User: The target is the transcription regulator PadR N-terminal domain-containing protein from Bacteroidota.

Target sequence: MKNLGNLEETVLLLVMIMDEPYGYAIADEYMAQTGQQISISAIHTVLMRLEKKGLIETKMDGATESRGGRRKKVCIATPSGKAIIQSLKENRMKLWSQVQGL

Starting nanobody, numbered sequentially along the chain: EVQLVESGGGLVQAGGSLRLSCAASGFTEPPSVMDWYRQAPGKQRVVVASINASGTPQYSNSVKGRFTISRDNAKNTVYLQMNSLKPEDTAVYYCAALQFDDSQYLNQYWGQGTQVTVSS

Backbone model:
Amino acid sequence: MKNLGNLEETVLLLVMIMDEPYGYAIADEYMAQTGQQISISAIHTVLMRLEKKGLIETKMDGATESRGGRRKKVCIATPSGKAIIQSLKENRMKLWSQVQGL
Amino acid sequence: EVQLVESGGGLVQAGGSLRLSCAASGFTEPPSVMDWYRQAPGKQRVVVASINASGTPQYSNSVKGRFTISRDNAKNTVYLQMNSLKPEDTAVYYCAALQFDDSQYLNQYWGQGTQVTVSS
């Protein structure tokens, strides 16, 4: 992808929406919100790109009973990730405000 | 040529204040986001404050209520006002900019960093 594409923006938004966003849960929520299935490997690729750009960070959450004591990587949007989303929203809303007759 | 130059770091006692500045040059248009990162000794570099082109700020929980980010587009400068400083705020503070290029790639640019030391 040459920019912050539609998938990267959607995944970043899901990280901001969800209580405990981690790879598998994000893939499930993507299907629930968009009606389109996405592989866990595609989600992990997007999350790595977002983290490399400083838009999310990950931290190891504590063990859960359902995973037999294994930790999971929980994603959180950084201030930079929130700022980029706000900019994209503002730019889109500026264009929408110019649309007439809908 | 893009340049980000930080200034305003130093030694301050706990409870004190500092104001960091980041002078940006070489951008043809204002960056989409300007960030302040910090890197404490032995820790990874993390974003503590961000501001978009319209002036909307975002903060990490560790600095919310104590730090204020602002920008002056006429001077191409972004600021970090740091109040109620704690020893755990000791770090090298970096200015960064996020900008889409002509091909719509999101590029990240960095300053050199400025040391902030908060003594107890």
């Amino acid at each position: 992808m040459k920019n912050l594409g539609n998938l990267e923006e959607t995944v970043l938004l899901l990280v901001m929406i969800m209580d405990e966003p981690y790879g598998y849960a994000i893939a499930d929520e993507y299907m629930a919100q968009t009606g389109q299935q996405i592989s866990i490997s595609a989600i992990h690729t997007v999350l790595m790109r977002l983290e490399k750009k400083g838009l999310i960070e990950t931290k190891m959450d504590g063990a859960t009973e359902s995973r037999g004591g294994r930790r999971k990587k929980v994603c959180i949007a950084t201030p930079s990730g929130k700022a980029i989303i706000q900019s994209l929203k503002e730019n889109r809303m500026k264009l929408w405000s110019q649309v007439q007759g809908l | 040529e893009v340049q980000l130059v930080e200034s305003g770091g130093g030694l301050v006692q706990a409870g004190g204040s500092l104001r960091l500045s980041c002078a940006a040059s070489g951008f043809t248009e204002p960056p989409s986001v300007m960030d302040w990162y910090r890197q404490a000794p032995g820790k990874q570099r993390v974003v503590v404050a961000s501001i978009n082109a319209s002036g909307t700020p975002q903060y990490s929980n560790s600095v919310k209520g104590r730090f204020t980010i602002s920008r002056d587009n006429a001077k191409n400068t972004v600021y970090l006002q740091m109040n109620s400083l704690k020893p755990e705020d000791t770090a090298v503070y970096y200015c960064a900019a996020l900008q889409f290029d002509d091909s719509q790639y999101l590029n990240q640019y960095w300053g050199q960093g400025t040391q902030v030391t908060v003594s107890s």

Reply: All structures and outcomes here are computed predictions, not experimental measurements.

User: If Leu106Pro is made in the nanobody, is it worth keeping for binding?

Reply: No, predicted binding declines. Leu106, in CDR3, rests against the target's Ile84, and with proline there the model finds no reliable placement for the binder. Proline shortens the side chain and restricts the backbone, either of which could spoil that hydrophobic contact. The starting design remains the incumbent.

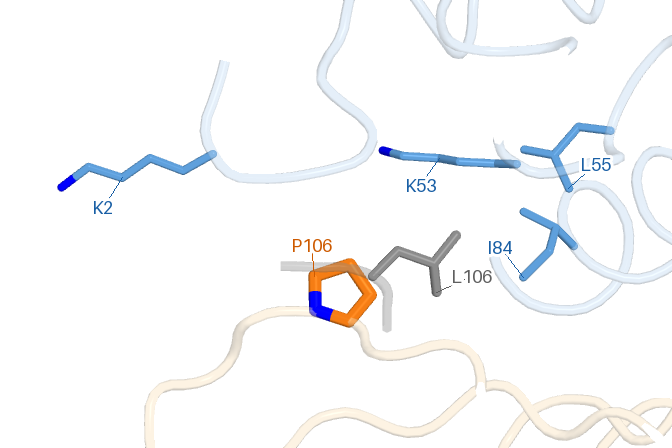
Leu106Pro laid onto the earlier pose, with the old side chain gray, the new one orange, and target Lys2, Lys53, Leu55 and Ile84 blue. Each close-up shows one of several predicted models, with close polar atoms joined by dashes; the text counts only contacts that most of the models share.

User: Tag the Tyr105Glu + Leu106Phe candidate: better, worse or tie.

Reply: Worse, by prediction. In the incumbent's CDR3, Tyr105 lies against the target's Met1 and Lys2, while Leu106 meets the target's Ile84. The candidate has no trustworthy docked structure. One edit trades a ring for a charge and the other adds bulk, but neither can be blamed alone.

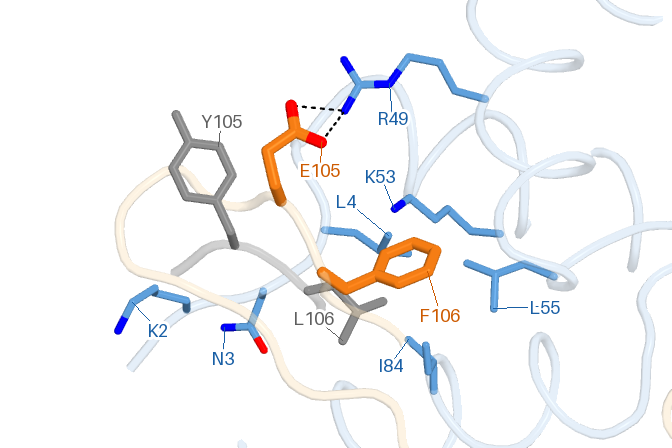
Tyr105Glu + Leu106Phe, with target residues including Lys2, Arg49, Lys53 and Ile84.

User: How does Ser50Gly + Ser54Gly fare against the incumbent?

Reply: About equally in the model, so it is not carried forward. In CDR2, Ser50 touches target Pro79 and hydrogen-bonds to the backbone of target Ser80, while Ser54 hydrogen-bonds to target Glu90. Neither glycine holds a lasting contact. The binder also docks differently, so the tie does not show that the serines are dispensable in the original arrangement.

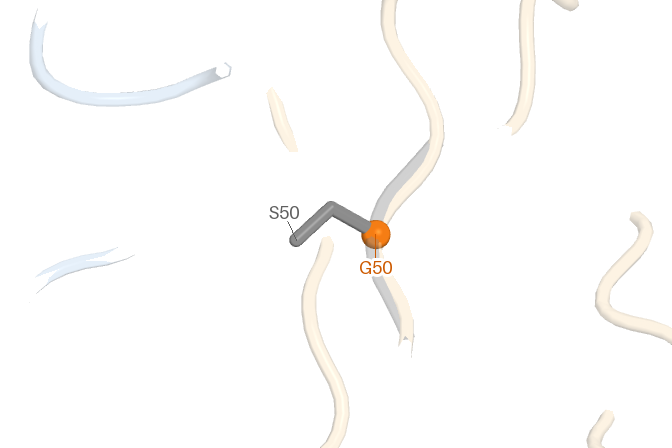
Ser50Gly, with the old binder laid onto the new pose and no target residue near enough to draw.

User: Give a verdict on Gln58Phe: tighter, looser or the same binding?

Reply: Tighter, as predicted binding goes, and this becomes the incumbent. Gln58 in CDR2 lies against the target's Pro79, Lys82 and Ala83. Phenylalanine keeps those partners and reaches target Gln86, and its ring probably suits their nonpolar portions better than an amide does. Elsewhere, binder Phe100 replaces Leu98 against target Ile84, and binder Asn52 loses a hydrogen bond to target Glu90.

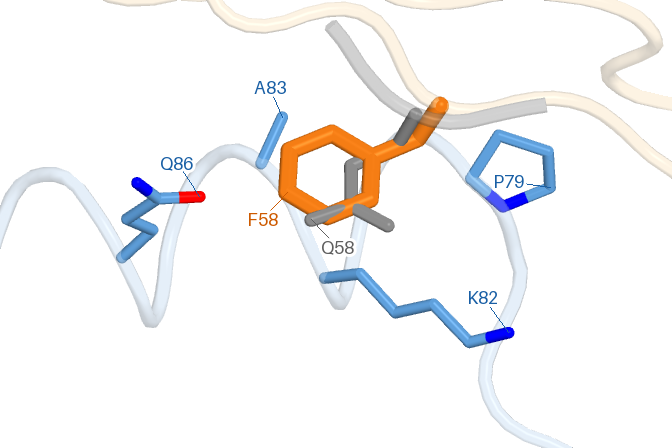
Gln58Phe beside target Pro79, Lys82, Ala83 and Gln86.

User: Would Ser50Leu be preferred over the incumbent for engaging the target?

Reply: No, the incumbent is predicted to bind far better. Leucine cannot make serine's hydrogen bond to the backbone of target Ser80, and no dependable complex emerges. Since glycine is tolerated here in a paired edit, crowding near target Pro79 is a likelier cause than the lost bond alone.

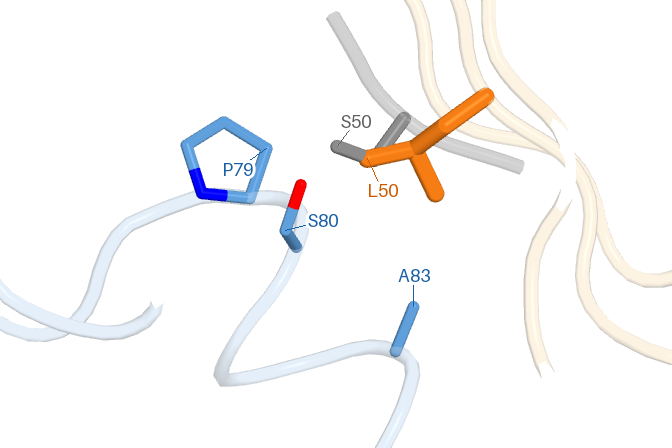
Ser50Leu with target Pro79, Ser80 and Ala83.

User: If Tyr59Leu were adopted, would it be worth keeping?

Reply: Not especially; modelled binding barely changes. This CDR2 residue only grazes the target's Pro79, whether it is tyrosine or leucine. That suggests it contributes little directly, despite sitting next to the binder's Phe58. Tyrosine stays.

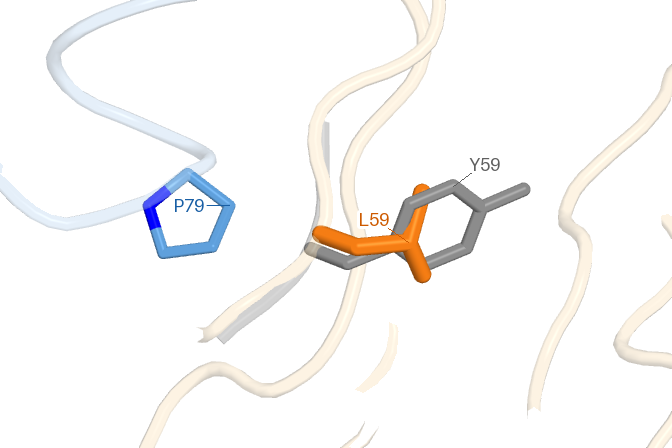
Tyr59Leu near target Pro79.

User: Is Ser54Lys better, worse or a tie?

Reply: Worse, by a large predicted margin. The binder's Ser54 hydrogen-bonds to target Glu90. Lysine might seem a natural partner for that acid, yet the candidate cannot be placed with confidence. Perhaps the long side chain does not fit where serine does, however favorable its charge.

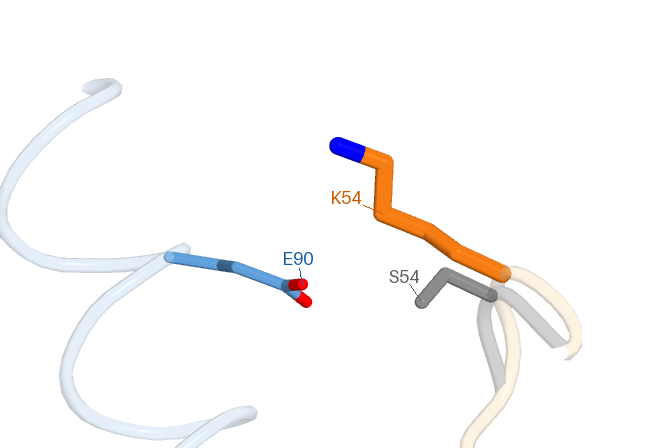
Ser54Lys beside target Glu90.

User: How does Phe100Met fare compared with the incumbent?

Reply: It fares worse in the prediction. The incumbent's Phe100, in CDR3, nestles among the target's Lys2, Asn3, Ile84 and Leu88, spanning the N-terminal loop and a helix. With methionine the docking becomes uncertain. A flexible chain may be a poor substitute for a broad, rigid ring, even though both are hydrophobic.

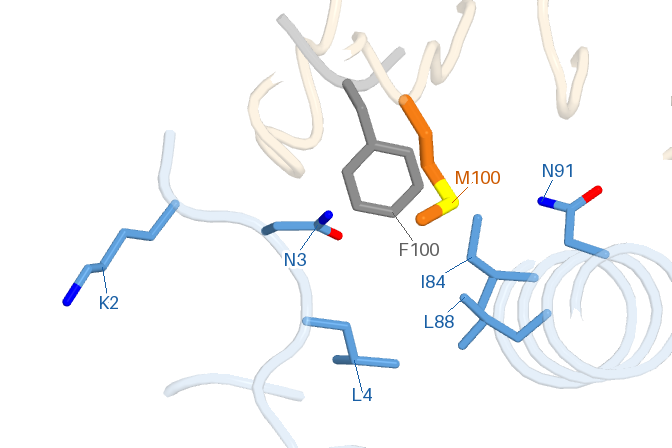
Phe100Met among target Lys2, Asn3, Leu4, Ile84, Leu88 and Asn91.

User: What is the verdict on Leu106Trp: tighter, looser or the same?

Reply: Much looser, according to the model. In the incumbent, Leu106 contacts target Ile84, and its backbone hydrogen-bonds to target Lys53. Tryptophan leaves no convincing bound arrangement. Taken with the proline result, this suggests a site that needs something close to leucine's size and shape.

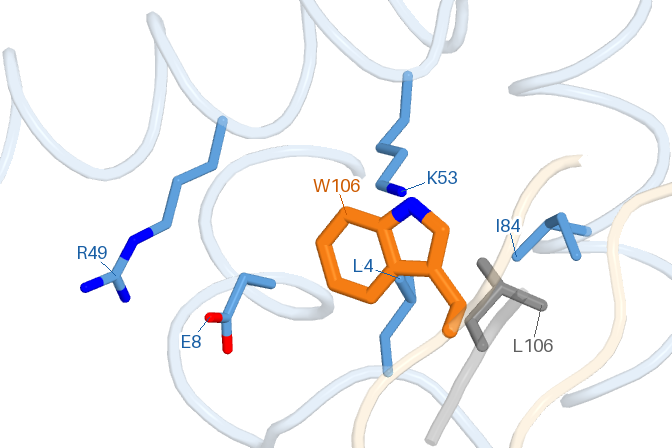
Leu106Trp with target Leu4, Glu8, Arg49, Lys53 and Ile84.

User: Would Asn52Leu + Gln104Tyr be preferred over the incumbent?

Reply: No; neither design is predicted to bind better. In CDR2, Leu52 keeps asparagine's contact with target Ala83 and adds target Gln86. In CDR3, Gln104 only brushes the target's Met1 and Asn3, whereas tyrosine leans on its Lys2. Binder Leu98 takes over from Phe100 at target Ile84, and binder Leu106 gains target Leu4, but binder Ser54 loses its bond to target Glu90. The gains and losses may cancel.

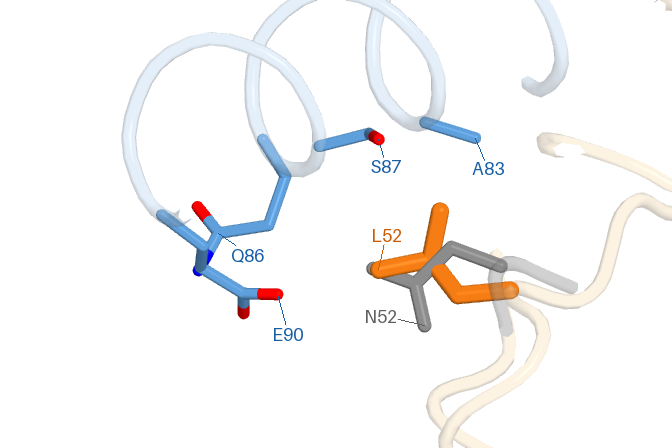
Asn52Leu facing target Ala83, Gln86, Ser87 and Glu90.

User: Is Ser50Leu + Phe100Ser worth adopting for binding?

Reply: No, computed binding falls sharply. The edits remove both the serine that bonds to target Ser80 and the ring lying between the target's N-terminus and helix, and no reliable complex results. Ser50Leu is already very damaging alone, so the share owed to Phe100Ser is unknown.

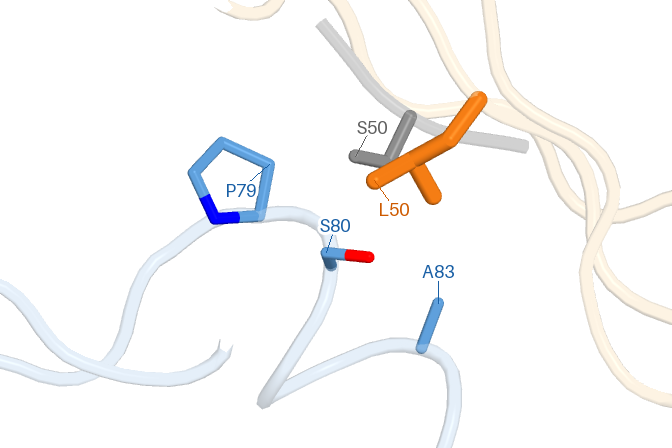
The Ser50Leu edit of this pair, with target Pro79, Ser80 and Ala83.

User: Which tag fits Gln104Pro: better, worse or tie?

Reply: Worse, and the predicted drop is large. The binder's Gln104 merely skims target Met1 and Asn3, so its contacts do not explain why the model can no longer settle on a placement. Proline may force the CDR3 backbone into a shape that displaces its neighbors.

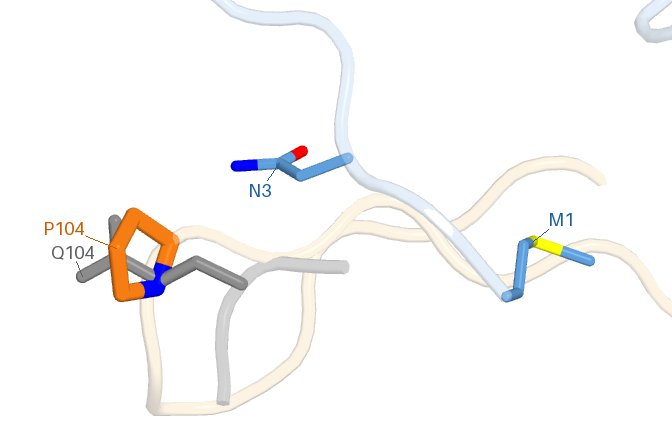
Gln104Pro near target Met1 and Asn3.

User: Briefly, how does Asn52Thr fare against the incumbent?

Reply: It fares far better in the model and becomes the incumbent, carrying Gln58Phe along. Threonine retains target Ala83 and adds target Gln86, while binder Leu98 replaces Phe100 against target Ile84. Leucine makes the same contacts in a paired candidate that only ties, so they are not a full explanation. Threonine's compact, beta-branched shape may sit better against the helix.

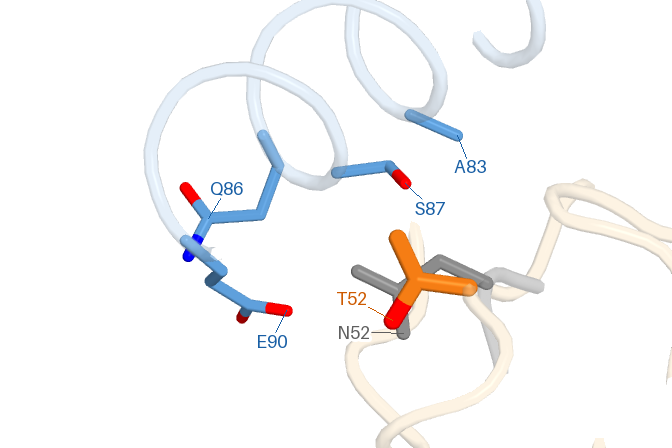
Asn52Thr with target Ala83, Gln86, Ser87 and Glu90.

User: Does Phe58Ser give tighter, looser or the same binding?

Reply: Far looser binding is expected. The ring covers the target's Pro79, Lys82, Ala83 and Gln86, of which serine reaches only Pro79. Together with the gain from glutamine to phenylalanine, this suggests that broad coverage of the patch matters.

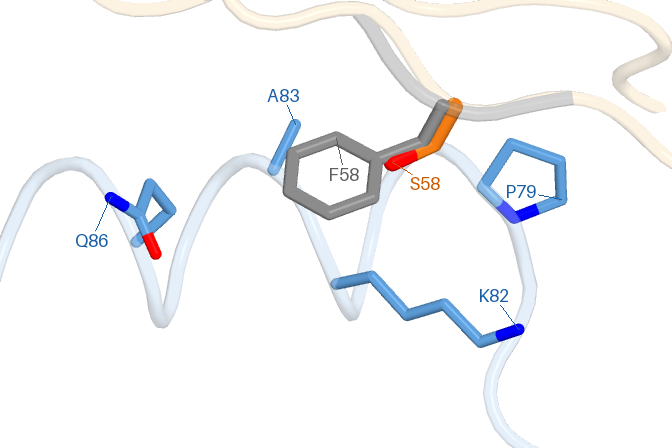
Phe58Ser opposite target Pro79, Lys82, Ala83 and Gln86.

User: Is Ser50Gly + Leu106Val preferable to the incumbent for engaging the target?

Reply: No, the incumbent's predicted binding is far stronger. Glycine gives up the hydroxyl that bonds to target Ser80, and valine has less reach toward target Ile84. The candidate's docking is unresolved. The earlier tie involving Ser50Gly casts suspicion on valine, but that tie has a different background and pose, so the cause stays open.

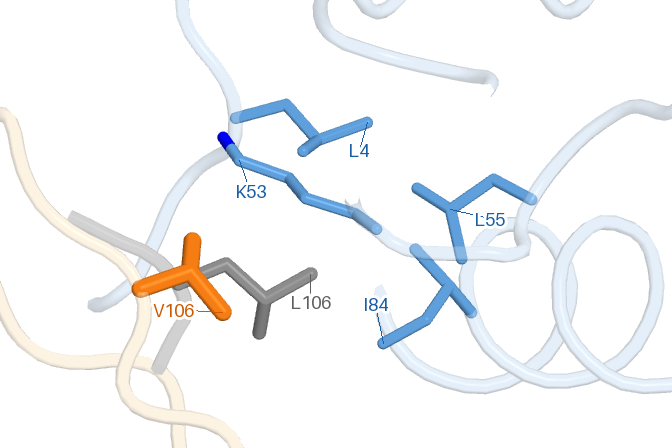
Leu106Val laid onto the earlier pose, with target Leu4, Lys53, Leu55 and Ile84.

User: If Glu29Leu + Gln104Gly were adopted, would the pair be worth keeping?

Reply: Not especially; predicted binding hardly moves, and the incumbent stands. Glu29 in CDR1 forms a salt bridge with target Lys2, whereas leucine finds no stable partner. Binder Gln104 now touches target Lys2 and bonds to the backbone of target Asn3, while glycine just grazes target Leu4. Binder Phe100 also lets go of target Lys2 and Asn3, as binder Tyr105 picks up that lysine. These N-terminal contacts appear exchangeable.

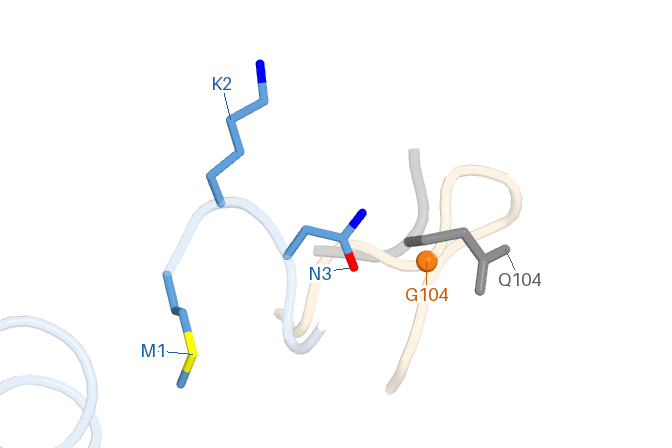
Gln104Gly beside target Met1, Lys2 and Asn3.

User: Tag Ser32Pro + Tyr105Glu as better, worse or a tie.

Reply: Better by prediction, so both edits join the incumbent. In CDR1, Ser32 scarcely reaches target Ser87, whereas proline sits against target Ile84, which binder Leu98 releases. Binder Tyr105 has no lasting contact, but glutamate forms a salt bridge with target Lys53, despite the like charge of target Glu8 nearby. Binder Gln108 also meets that lysine.

Either the nonpolar contact or the charge pair could drive the gain. Tyr105Glu also appears in a losing pair, which shows why a joint result cannot be assigned to one edit.

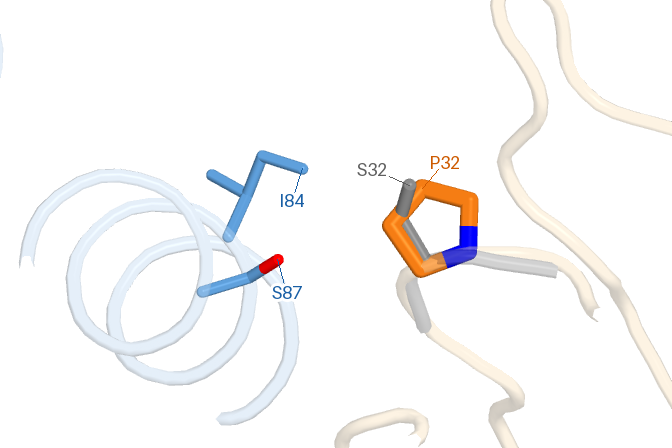
Ser32Pro with target Ile84 and Ser87.

User: How does Thr52Val fare next to the incumbent?

Reply: About equally in the model, so threonine stays. Valine keeps the target's Ala83 and Gln86 and adds its Ser87. It has nearly threonine's shape with a methyl in place of the hydroxyl, which suggests that shape matters more here than hydrogen bonding.

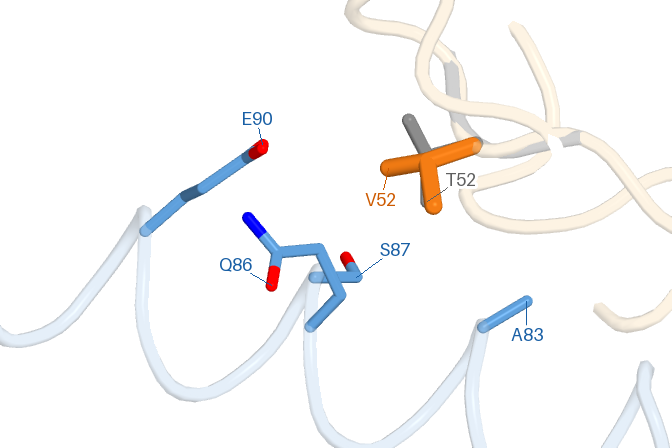
Thr52Val against target Ala83, Gln86, Ser87 and Glu90.

User: Give a verdict on Pro32His: tighter, looser or the same?

Reply: Looser, the model predicts. Proline rests on target Ile84, while histidine makes only glancing contact with the target's Lys2, Ile84 and Ser87. Binder Glu105 also loses its salt bridge to target Lys53, and binder Leu106 loses target Leu4. The larger, more polar ring may shift how CDR3 seats.

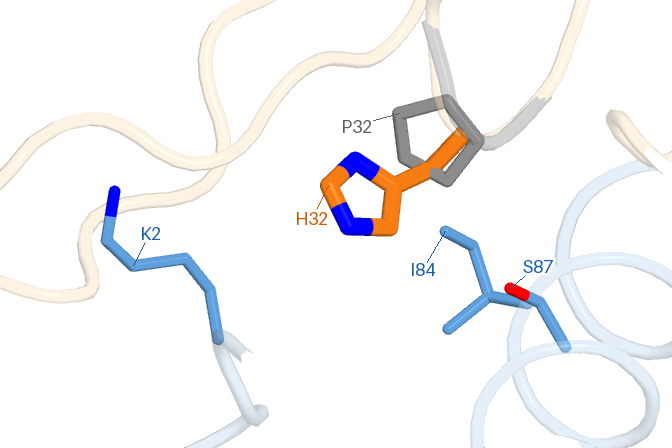
Pro32His near target Lys2, Ile84 and Ser87.

User: Which design ranks best overall?

Reply: The incumbent carrying Ser32Pro + Asn52Thr + Gln58Phe + Tyr105Glu. It is predicted to bind far better than the starting nanobody, and its interface is modelled with confidence.

Its sequence: EVQLVESGGGLVQAGGSLRLSCAASGFTEPPPVMDWYRQAPGKQRVVVASITASGTPFYSNSVKGRFTISRDNAKNTVYLQMNSLKPEDTAVYYCAALQFDDSQELNQYWGQGTQVTVSS

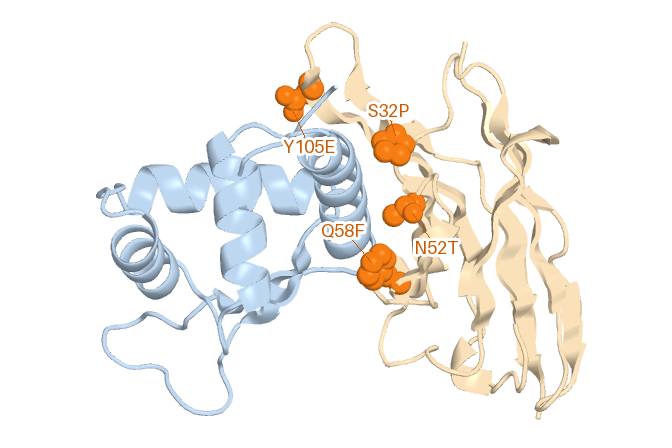
The whole final complex, with the target pale blue, the binder pale orange, and the side chains that differ from the start as orange spheres.

User: What does this target want from a binder?

Reply: The predictions favor close coverage of the target's helix from Pro79 to Glu90. On the binder, that means an aromatic ring at 58 and a compact, beta-branched threonine or valine at 52. Small residues suit 50 and 54, where serines bond to target Ser80 and Glu90. The binder's Val33, Asp35 and Val47 also line this face, though no candidate tests them.

Around the target's Ile84 and N-terminus, the predictions favor leucine at binder position 106 and phenylalanine at 100. Proline at 32 and glutamate at 105 are favored as a pair, meeting target Ile84 and Lys53 respectively. Binder positions 29, 59 and 104 appear more forgiving.

They disfavor leucine at 50, lysine at 54, serine at 58, histidine at 32, methionine at 100, proline at 104 or 106, and tryptophan at 106. Across the closely fitted positions, the model seems to reward the appropriate size and shape more than added bulk or a complementary charge alone.